Minibinder mutations against a TACK group nucleotidyltransferase domain-containing protein

A phenylalanine on a beta strand lay at the heart of the site, with a methionine beside it and a patch of acidic side chains nearby. It belonged to the target, a nucleotidyltransferase domain-containing protein from the TACK group. All structures and outcomes here were computed, and none was checked by experiment.

Target sequence: MLREPLRQILSKENVRDLTEELTQLLENIAKTYKPLKIVITGSLAEDKFVRGLSDIDVLVVVKEMRENMERFLMHSIKDVDVEITIVSEKELEEAIKRGNEFYIQAIEKGIVVYTS

Starting binder: NQTRTVEVPVDDEDSPDGRPYTVEYLLTERTDDNGKPYYAIEVNYGDDEDLARRGIRMIIAELEADLAEAEADEDAGEEAYLLRRQIKELKKML

Here is the predicted structure of the unmutated complex.
């Protein structure tokens, strides 16, 4: 279920025009991967997004990775790259334990926009 | 598609047969939704994930040097973009 924080993020002037396409993309990801949660992270989550320069970073947390599941996906919505990272709950825990800054920042500063 | 390797220096206790630990990675040309090419990176971690991640750090260091060179060249904007994406993806594997 997409959550109210997503609506708030997408109401801002610099990303408002992306609302329909980004919402559809996230709904498709939710249907395809049936994740435990989806987290918006990076500059968009930190209110530091610069149109024309920033990417949208999406972390998709699944219960477990399947054999043919891609881990890194790239989409484009208008002029904005959307970078999608798919990890299992176990891989996420291990990466945080190793000190991986991408996942630490996603958990500390990211905005959960979907939960199963 | 380009298969590349990096050899990670190891202590004798980490290499029982005396050989360096080799990390293989594959650069695959992909096309995004707008027809724009980019390189996806796949790393073969092998039997020792810690040594493989050390190899990934070596690859990142090499690409960061290449990126610094590309950023100093005003005609190398596309190369710099591709390098930034490769480095970002590799950092997610550490």
């Amino acid at each position: 279920m997409l959550r109210e924080p997503l609506r708030q993020i997408l109401s801002k002037e610099n990303v408002r025009d992306l609302t329909e396409e980004l919402t559809q993309l996230l709904e498709n990801i939710a249907k395809t991967y049936k994740p435990l949660k989806i987290v918006i992270t990076g500059s968009l989550a930190e209110d530091k997004f610069v149109r024309g320069l920033s990417d949208i970073d999406v972390l998709v947390v699944v219960k477990e990775m399947r054999e043919n599941m891609e881990r890194f996906l790239m989409h484009s919505i208008k002029d904005v790259d959307v970078e999608i990272t798919i990890v299992s709950e176990k891989e996420l825990e291990e990466a945080i334990k190793r000190g991986n800054e991408f996942y630490i920042q996603a958990i500390e500063k990211g905005i959960v926009v979907y939960t199963s | 598609n380009q298969t590349r390797t990096v050899e990670v220096p190891v202590d004798d206790e980490d290499s029982p047969d005396g050989r360096p630990y080799t990390v293989e990675y594959l650069l695959t040309e992909r096309t995004d939704d707008n027809g724009k090419p980019y390189y996806a990176i796949e790393v073969n971690y092998g039997d020792d994930e810690d040594l493989a991640r050390r190899g990934i750090r070596m690859i990142i260091a090499e690409l960061e040097a290449d990126l610094a060179e590309a950023e100093a060249d005003e005609d190398a904007g596309e190369e710099a973009y591709l390098l930034r994406r490769q480095i970002k993806e590799l950092k997610k594997m550490l």

The binder's second helix ran across the site, placing Glu89, Lys92 and Met93 against the target's Phe72, and Lys88 against its Asp55, Asp57 and Glu83. Each design was made from the template, meaning the best binder up to that point.

Design 1 combined Q2E and K91A, which were predicted to be inconsequential for binding. Binder position 2 had no lasting contact either way. Position 91 hydrogen-bonded to the target's Asn100 through its backbone, which alanine could do as well as lysine. The starting binder remained the template.

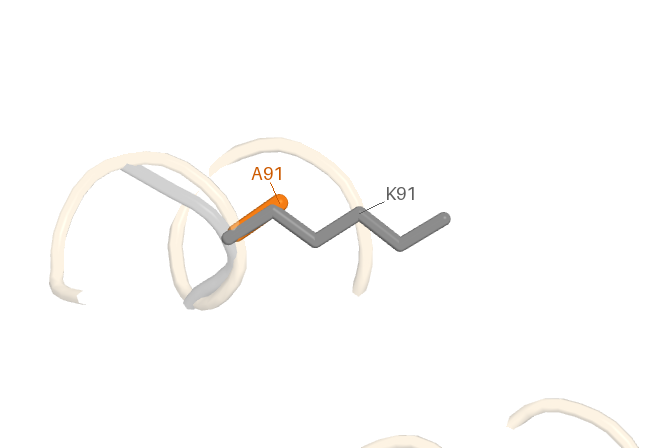
K91A is shown with the old side chain gray and the new one orange; target residues, blue in other close-ups, are too distant to appear. These views use one predicted model apiece and draw its polar contacts as dashes; the discussion ignores those that don't recur across predictions.

Once E89S was made in design 2, the modelled interaction stayed about as strong as before. The binder's Glu89 had rested against the target's Phe72, whereas the shorter serine only grazed it, suggesting that this packing contributed little. The mutation was not kept.

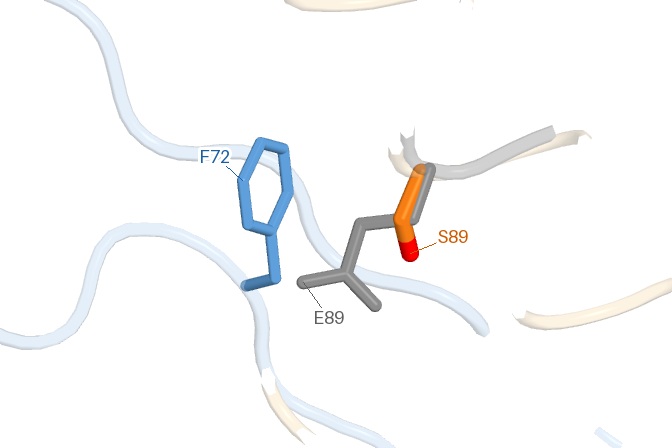
E89S is shown beside the target's Phe72.

Under K91Y and K92Q, in design 3, the predicted interface became much weaker. The binder's Tyr91 kept the backbone bond to the target's Asn100, and Gln92 still touched the target's Phe72, Thr85 and Phe102. However, the neutral amide lost lysine's salt bridge to the target's Glu83, and the binder's Met93 left Phe72. The missing charge was a plausible cause, though the tyrosine may have contributed.

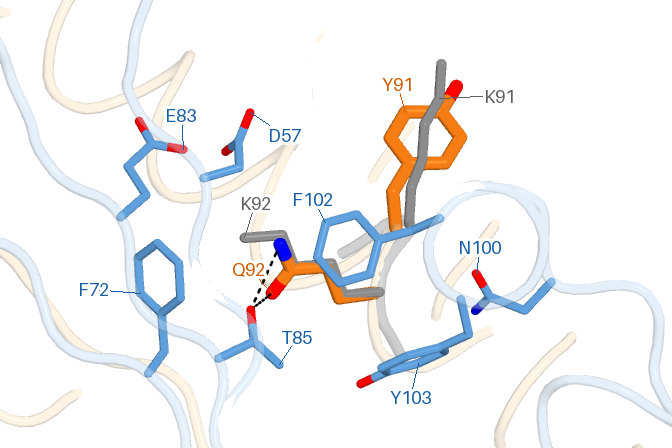
K91Y and K92Q are shown with target residues including Phe72, Glu83 and Asn100.

Predicted binding strength for design 4, with R85Y and K88E, was far lower than for the template. Tyrosine preserved the packing against the target's Met74, but Glu88 lost the lysine's salt bridges to the target's Asp55, Asp57 and Glu83, and the binder adopted a different pose. That acidic patch probably repelled the new carboxylate.

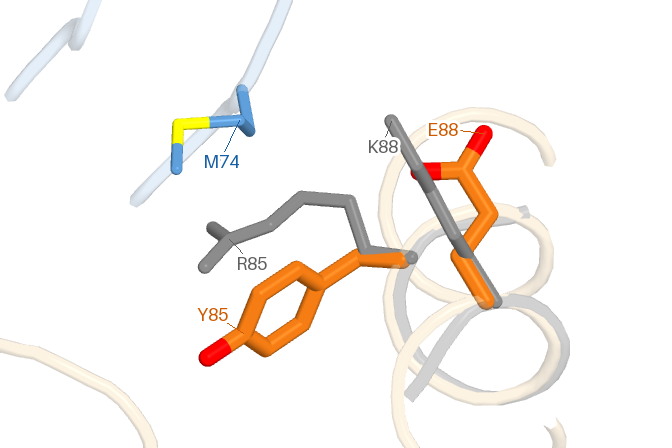
R85Y and K88E are shown with the target's Met74, the old binder laid onto the new pose.

In design 5, E89D and K92N were predicted to be very harmful to binding. Both shortened binder side chains that had lain against the target's Phe72, and the binder could no longer be placed reliably. Since position 89 had tolerated serine, losing Lys92 seemed the likelier cause.

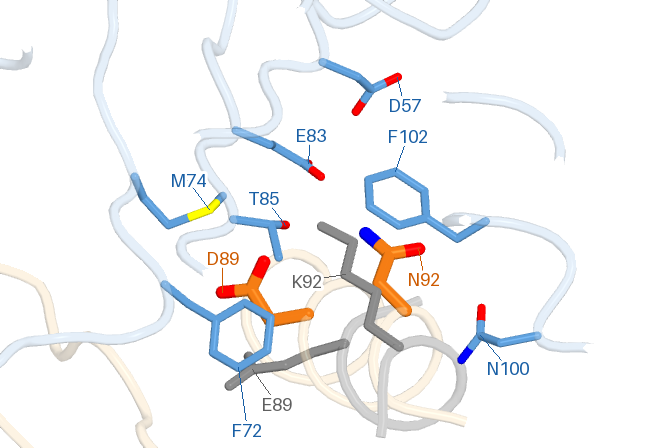
E89D and K92N are shown with target residues including Phe72, Met74 and Glu83.

Once R85V and K92Y were made in design 6, the computed interaction was severely undermined. The binder's Arg85 had lain against the target's Met74, and its Lys92 had paired with the target's Glu83. Valine offered less reach and tyrosine no positive charge, but the pose was too uncertain to show what either did.

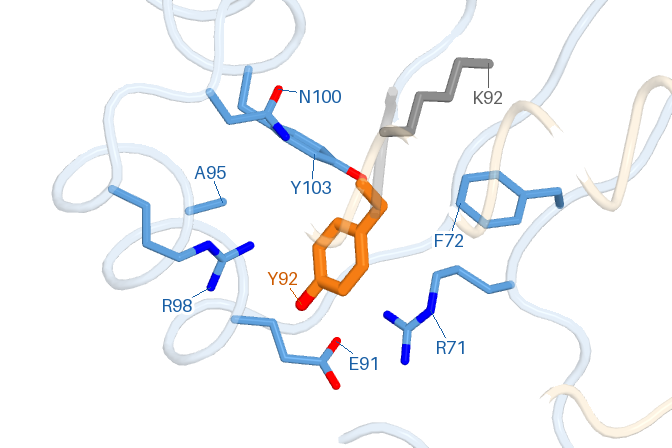
K92Y is shown with target residues including Phe72, Arg98 and Tyr103.

Under D33S and K92L, in design 7, the modelled interface became weaker. The binder's Ser33 kept the aspartate's hydrogen bond and packing with the target's His75. Leucine packed against the target's Phe72, Thr85 and Phe102, but could not bond to Glu83 or Thr85, and the binder's Met93 lost Phe72. A hydrophobic side chain apparently did only part of lysine's job.

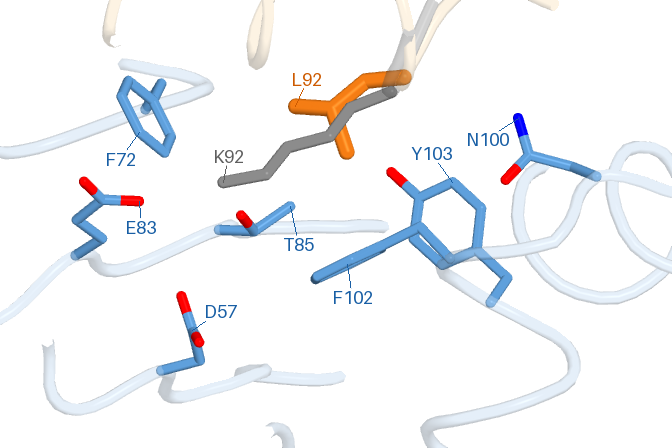
K92L is shown with target residues including Phe72, Glu83, Thr85 and Phe102.

Binding for design 8, carrying K91I and L94E, was expected to be far weaker than for the template. Both positions kept their backbone hydrogen bonds, yet distant contacts disappeared: the binder's Arg30 lost its salt bridge to the target's Glu70, Asp33 its hydrogen bond to His75, and Tyr38 its packing against Met74. The local contacts did not explain these losses.

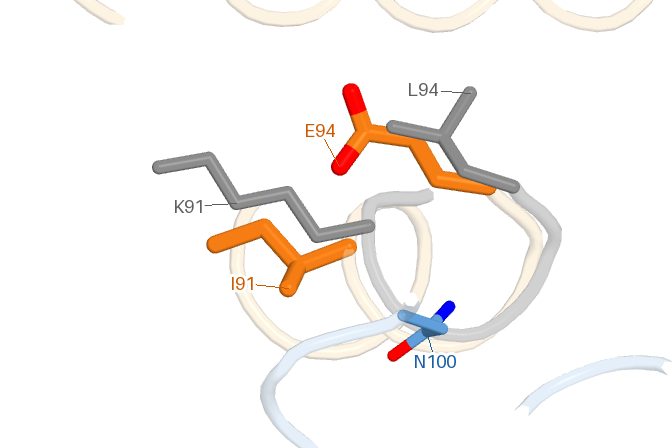
K91I and L94E are shown beside the target's Asn100.

Design 9 paired Y38E with K92N, and the prediction was serious harm to binding. The mutations removed an aromatic ring from the target's Met74 and a positive charge from beside its Glu83. No dependable pose emerged, and either loss could have been responsible.

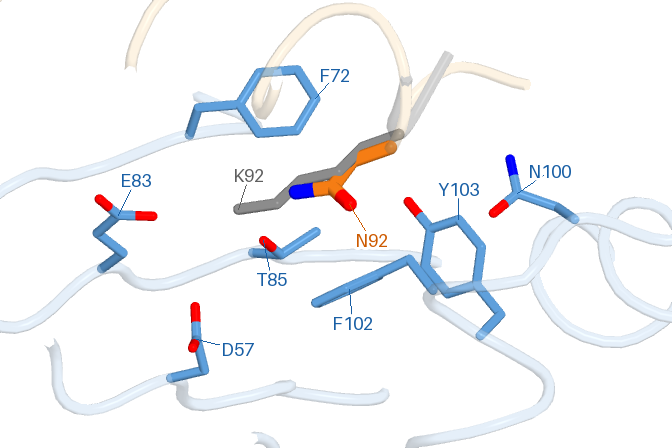
K92N is shown near the target's Phe72, Glu83 and Thr85, the variant laid onto the earlier design's pose.

With K88Y and K92F in place in design 10, the predicted interaction was greatly weakened. The binder's position became uncertain, so no new contacts could be assigned. Both lysines that had paired with the target's acidic patch were now uncharged rings, which probably left those carboxylates without partners.

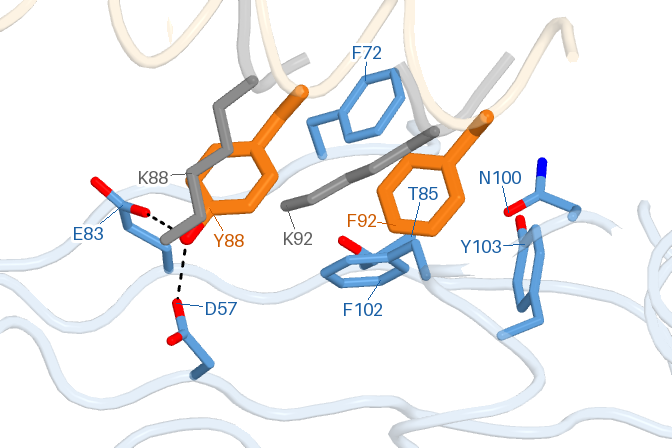
K88Y and K92F are shown with target residues including Asp57, Phe72 and Glu83.

Under D32Y and E89N, in design 11, the computed interface became neither stronger nor weaker. Tyrosine removed a negative charge from near the target's Asp81 and settled against its Met74, while the binder's Tyr38 lost that methionine, so one ring may simply have replaced another. The binder's Asn89 still touched the target's Phe72, and its Arg85 gained a salt bridge to the target's Asp55. The template was unchanged.

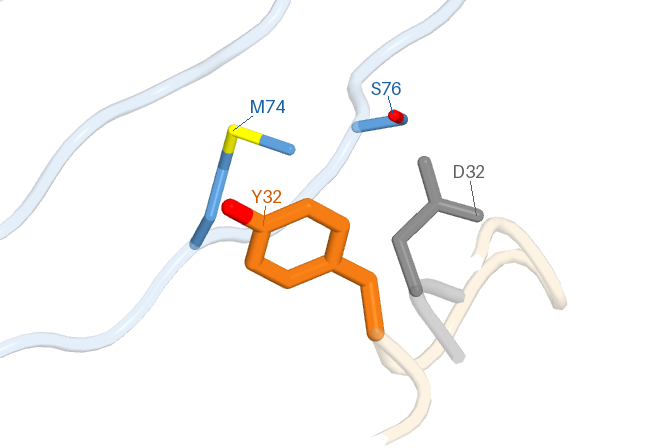
D32Y is shown with the target's Met74 and Ser76.

Modelled binding strength for design 12, with K92I and L94D, fell far below the template's. Isoleucine packed against the target's Phe72, Thr85, Phe102 and Tyr103, but the Glu83 salt bridge was gone and the binder's Met93 left Phe72. The binder's Asp94 kept its backbone bonds. Taken with design 8, this hinted that an acidic last residue was also unfavorable, although that was never tested alone.

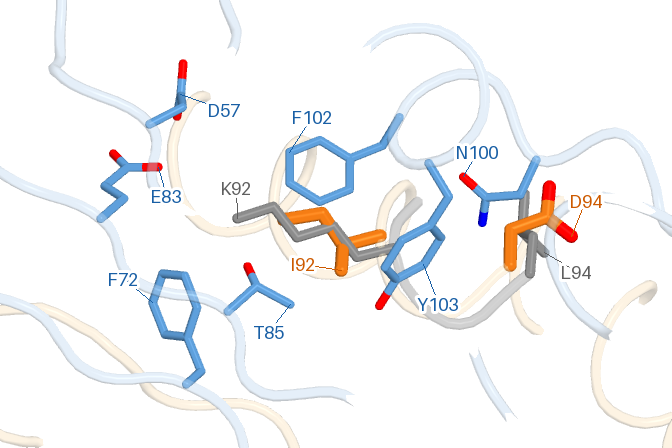
K92I and L94D are shown with target residues including Phe72, Asn100 and Tyr103.

In design 13, K92W and L94W were predicted to damage binding badly, and no trustworthy pose was found. Tryptophan may have been too bulky for the space that lysine had occupied between the target's Phe72 and Phe102, and it lacked the charge. The effect of the terminal tryptophan could not be separated.

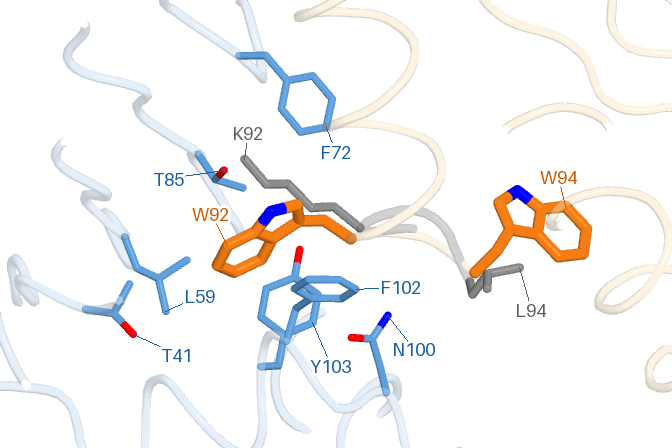
K92W and L94W are shown with target residues including Phe72, Phe102 and Tyr103.

Once Y38W and Y81R were made in design 14, the predicted interaction was strengthened. Where the binder's Tyr38 had touched only the target's Met74, the larger tryptophan spread over Phe72, Leu73 and Met74. The binder's Arg81 gave up tyrosine's hydrogen bond to the target's Asp81 and found no stable partner, but its Arg85 formed a salt bridge with that aspartate. Broader packing and the new charge pair may both have helped. This design became the template.

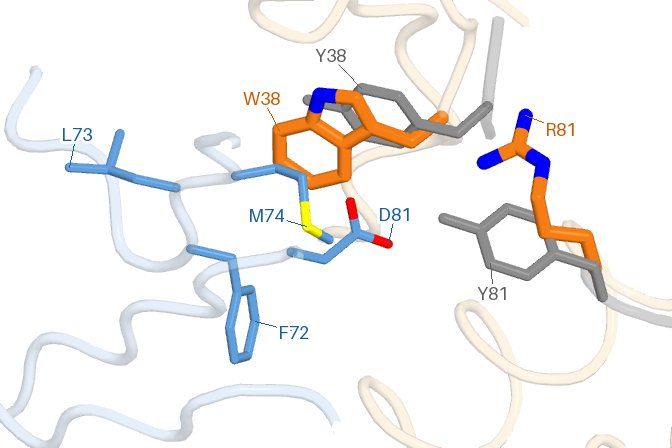
Y38W and Y81R are shown with the target's Phe72, Leu73, Met74 and Asp81.

Under N44R, in design 15, the modelled interface became stronger. Asn44, on the binder's third strand, had made no persistent contact, whereas the longer arginine hydrogen-bonded to the target's Asn68. The pose shifted, bringing the binder's Lys36 to the target's Ser76 and Trp38 to its His75. The binder's Asp33 left His75, and its Asp32 was no longer near the like-charged target Asp81. The gain may have owed as much to this resettling as to the new bond. N44R was carried forward.

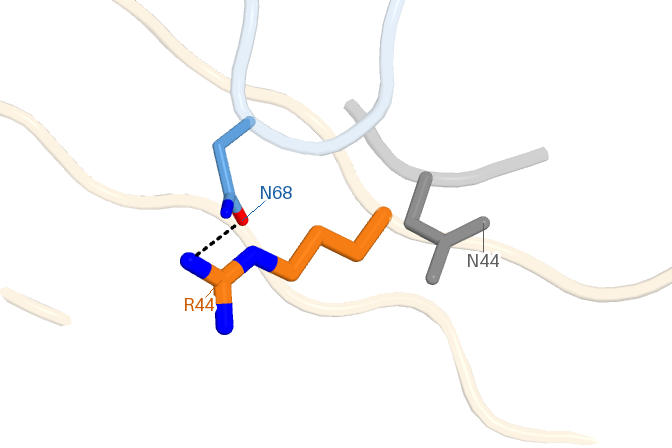
N44R is shown with the target's Asn68, the old binder laid onto the new pose.

Predicted binding strength for design 16, with E49A and E89K, was far lower than for the template. The mutations removed binder carboxylates from near the target's Glu94 and Glu83, respectively. Lys89 kept the packing that glutamate now had against the target's Phe72, Met74 and Glu83, and added hydrogen bonds to Thr85 and the Ile84 backbone. These seemingly favorable contacts did not explain the result, and neither mutation was kept.

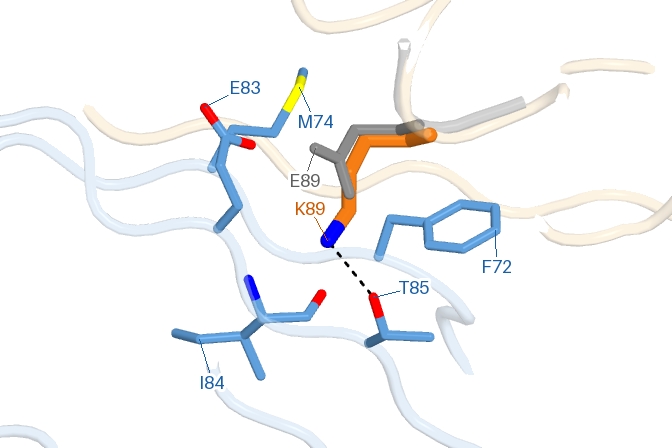
E89K is shown with the target's Phe72, Met74, Glu83, Ile84 and Thr85.

In design 17, K36R and E42Q, both on the binder's third strand, were predicted to benefit binding. Arg36 held the target's Ser76 as lysine had. Gln42 went from glutamate's simple contact with the target's Asn68 to a hydrogen bond with its backbone, and lay against the target's Glu70, where a neutral amide probably fitted better than an acid. The binder's Arg44 traded Asn68 for a salt bridge with the target's Glu67, and Trp38 let go of the target's Leu73. Both mutations entered the template, their separate contributions unknown.

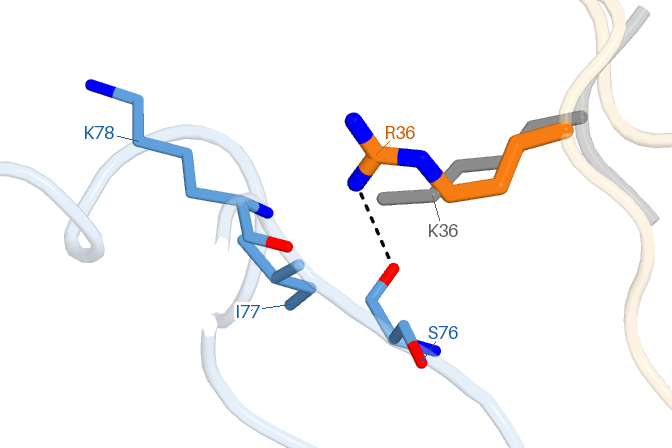
K36R is shown with the target's Ser76, Ile77 and Lys78.

Once Y39F and Y45M were made in design 18, the computed interaction was preserved at about the template's level. The binder's Phe39 kept both the backbone pairing and the packing with the target's Met74, neither of which needed a hydroxyl. Met45 lost tyrosine's hydrogen bond to the target's Arg71 and scarcely reached it, while the binder's Trp38 regained the target's Leu73, perhaps in compensation. The mutations were not adopted.

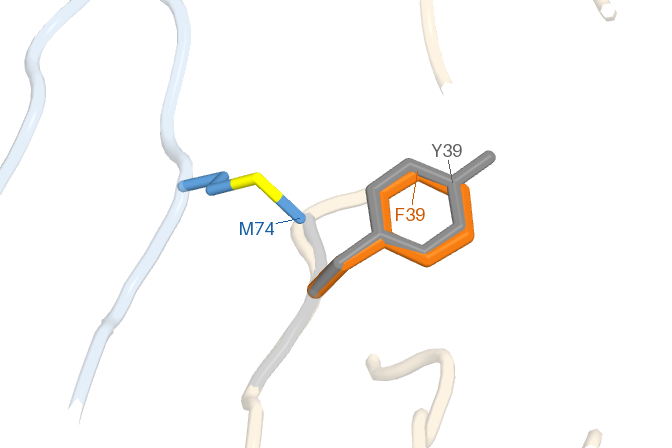
Y39F is shown beside the target's Met74.

The best binder overall was design 17, which carried K36R, Y38W, E42Q, N44R and Y81R. It was predicted to bind far better than the starting binder, with a confidently modelled interface.

Final binder: NQTRTVEVPVDDEDSPDGRPYTVEYLLTERTDDNGRPWYAIQVRYGDDEDLARRGIRMIIAELEADLAEAEADEDAGEEARLLRRQIKELKKML

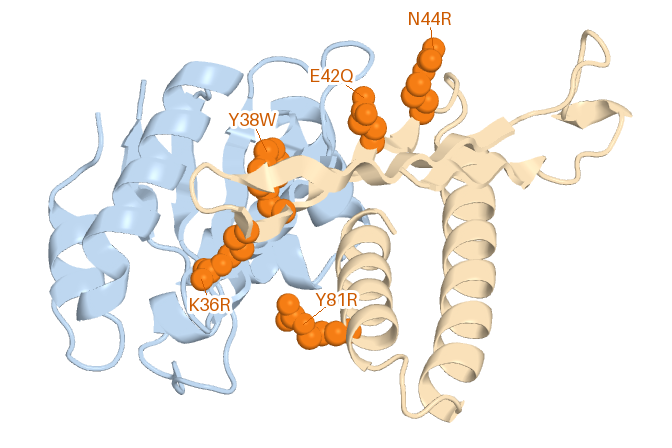
The final complex is shown with the target pale blue, the binder pale orange and the side chains that differ from the start as orange spheres.

The predictions favored a binder that held this target with both a strand and a helix. On the binder's third strand, Tyr39 and Ile41 paired backbone to backbone with the target's Arg71, Phe72 and Met74. Every gain included a mutation on this strand, where the favored side chains were a large aromatic at 38, a neutral amide at 42 and long basic residues at 36 and 44. Of these changes, only N44R was tested alone.

On the binder's second helix, the predictions favored positive charges facing the target's acids: Arg81 and Arg85 ended up paired with Asp81, Arg85 also with Glu83, and Lys88 with Asp55 and Asp57. Binder position 92 appeared to want lysine, slender enough to lie against the target's Phe72 and Phe102 and polar enough to bond to Thr85, although its Glu83 salt bridge was absent from the final model. Every design that replaced Lys88 or Lys92 fared worse, always alongside a second mutation. The predictions therefore favored keeping both lysines and, more tentatively, avoiding an acid at binder position 94. They also disfavored E49A with E89K, so more positive charge was not a general remedy.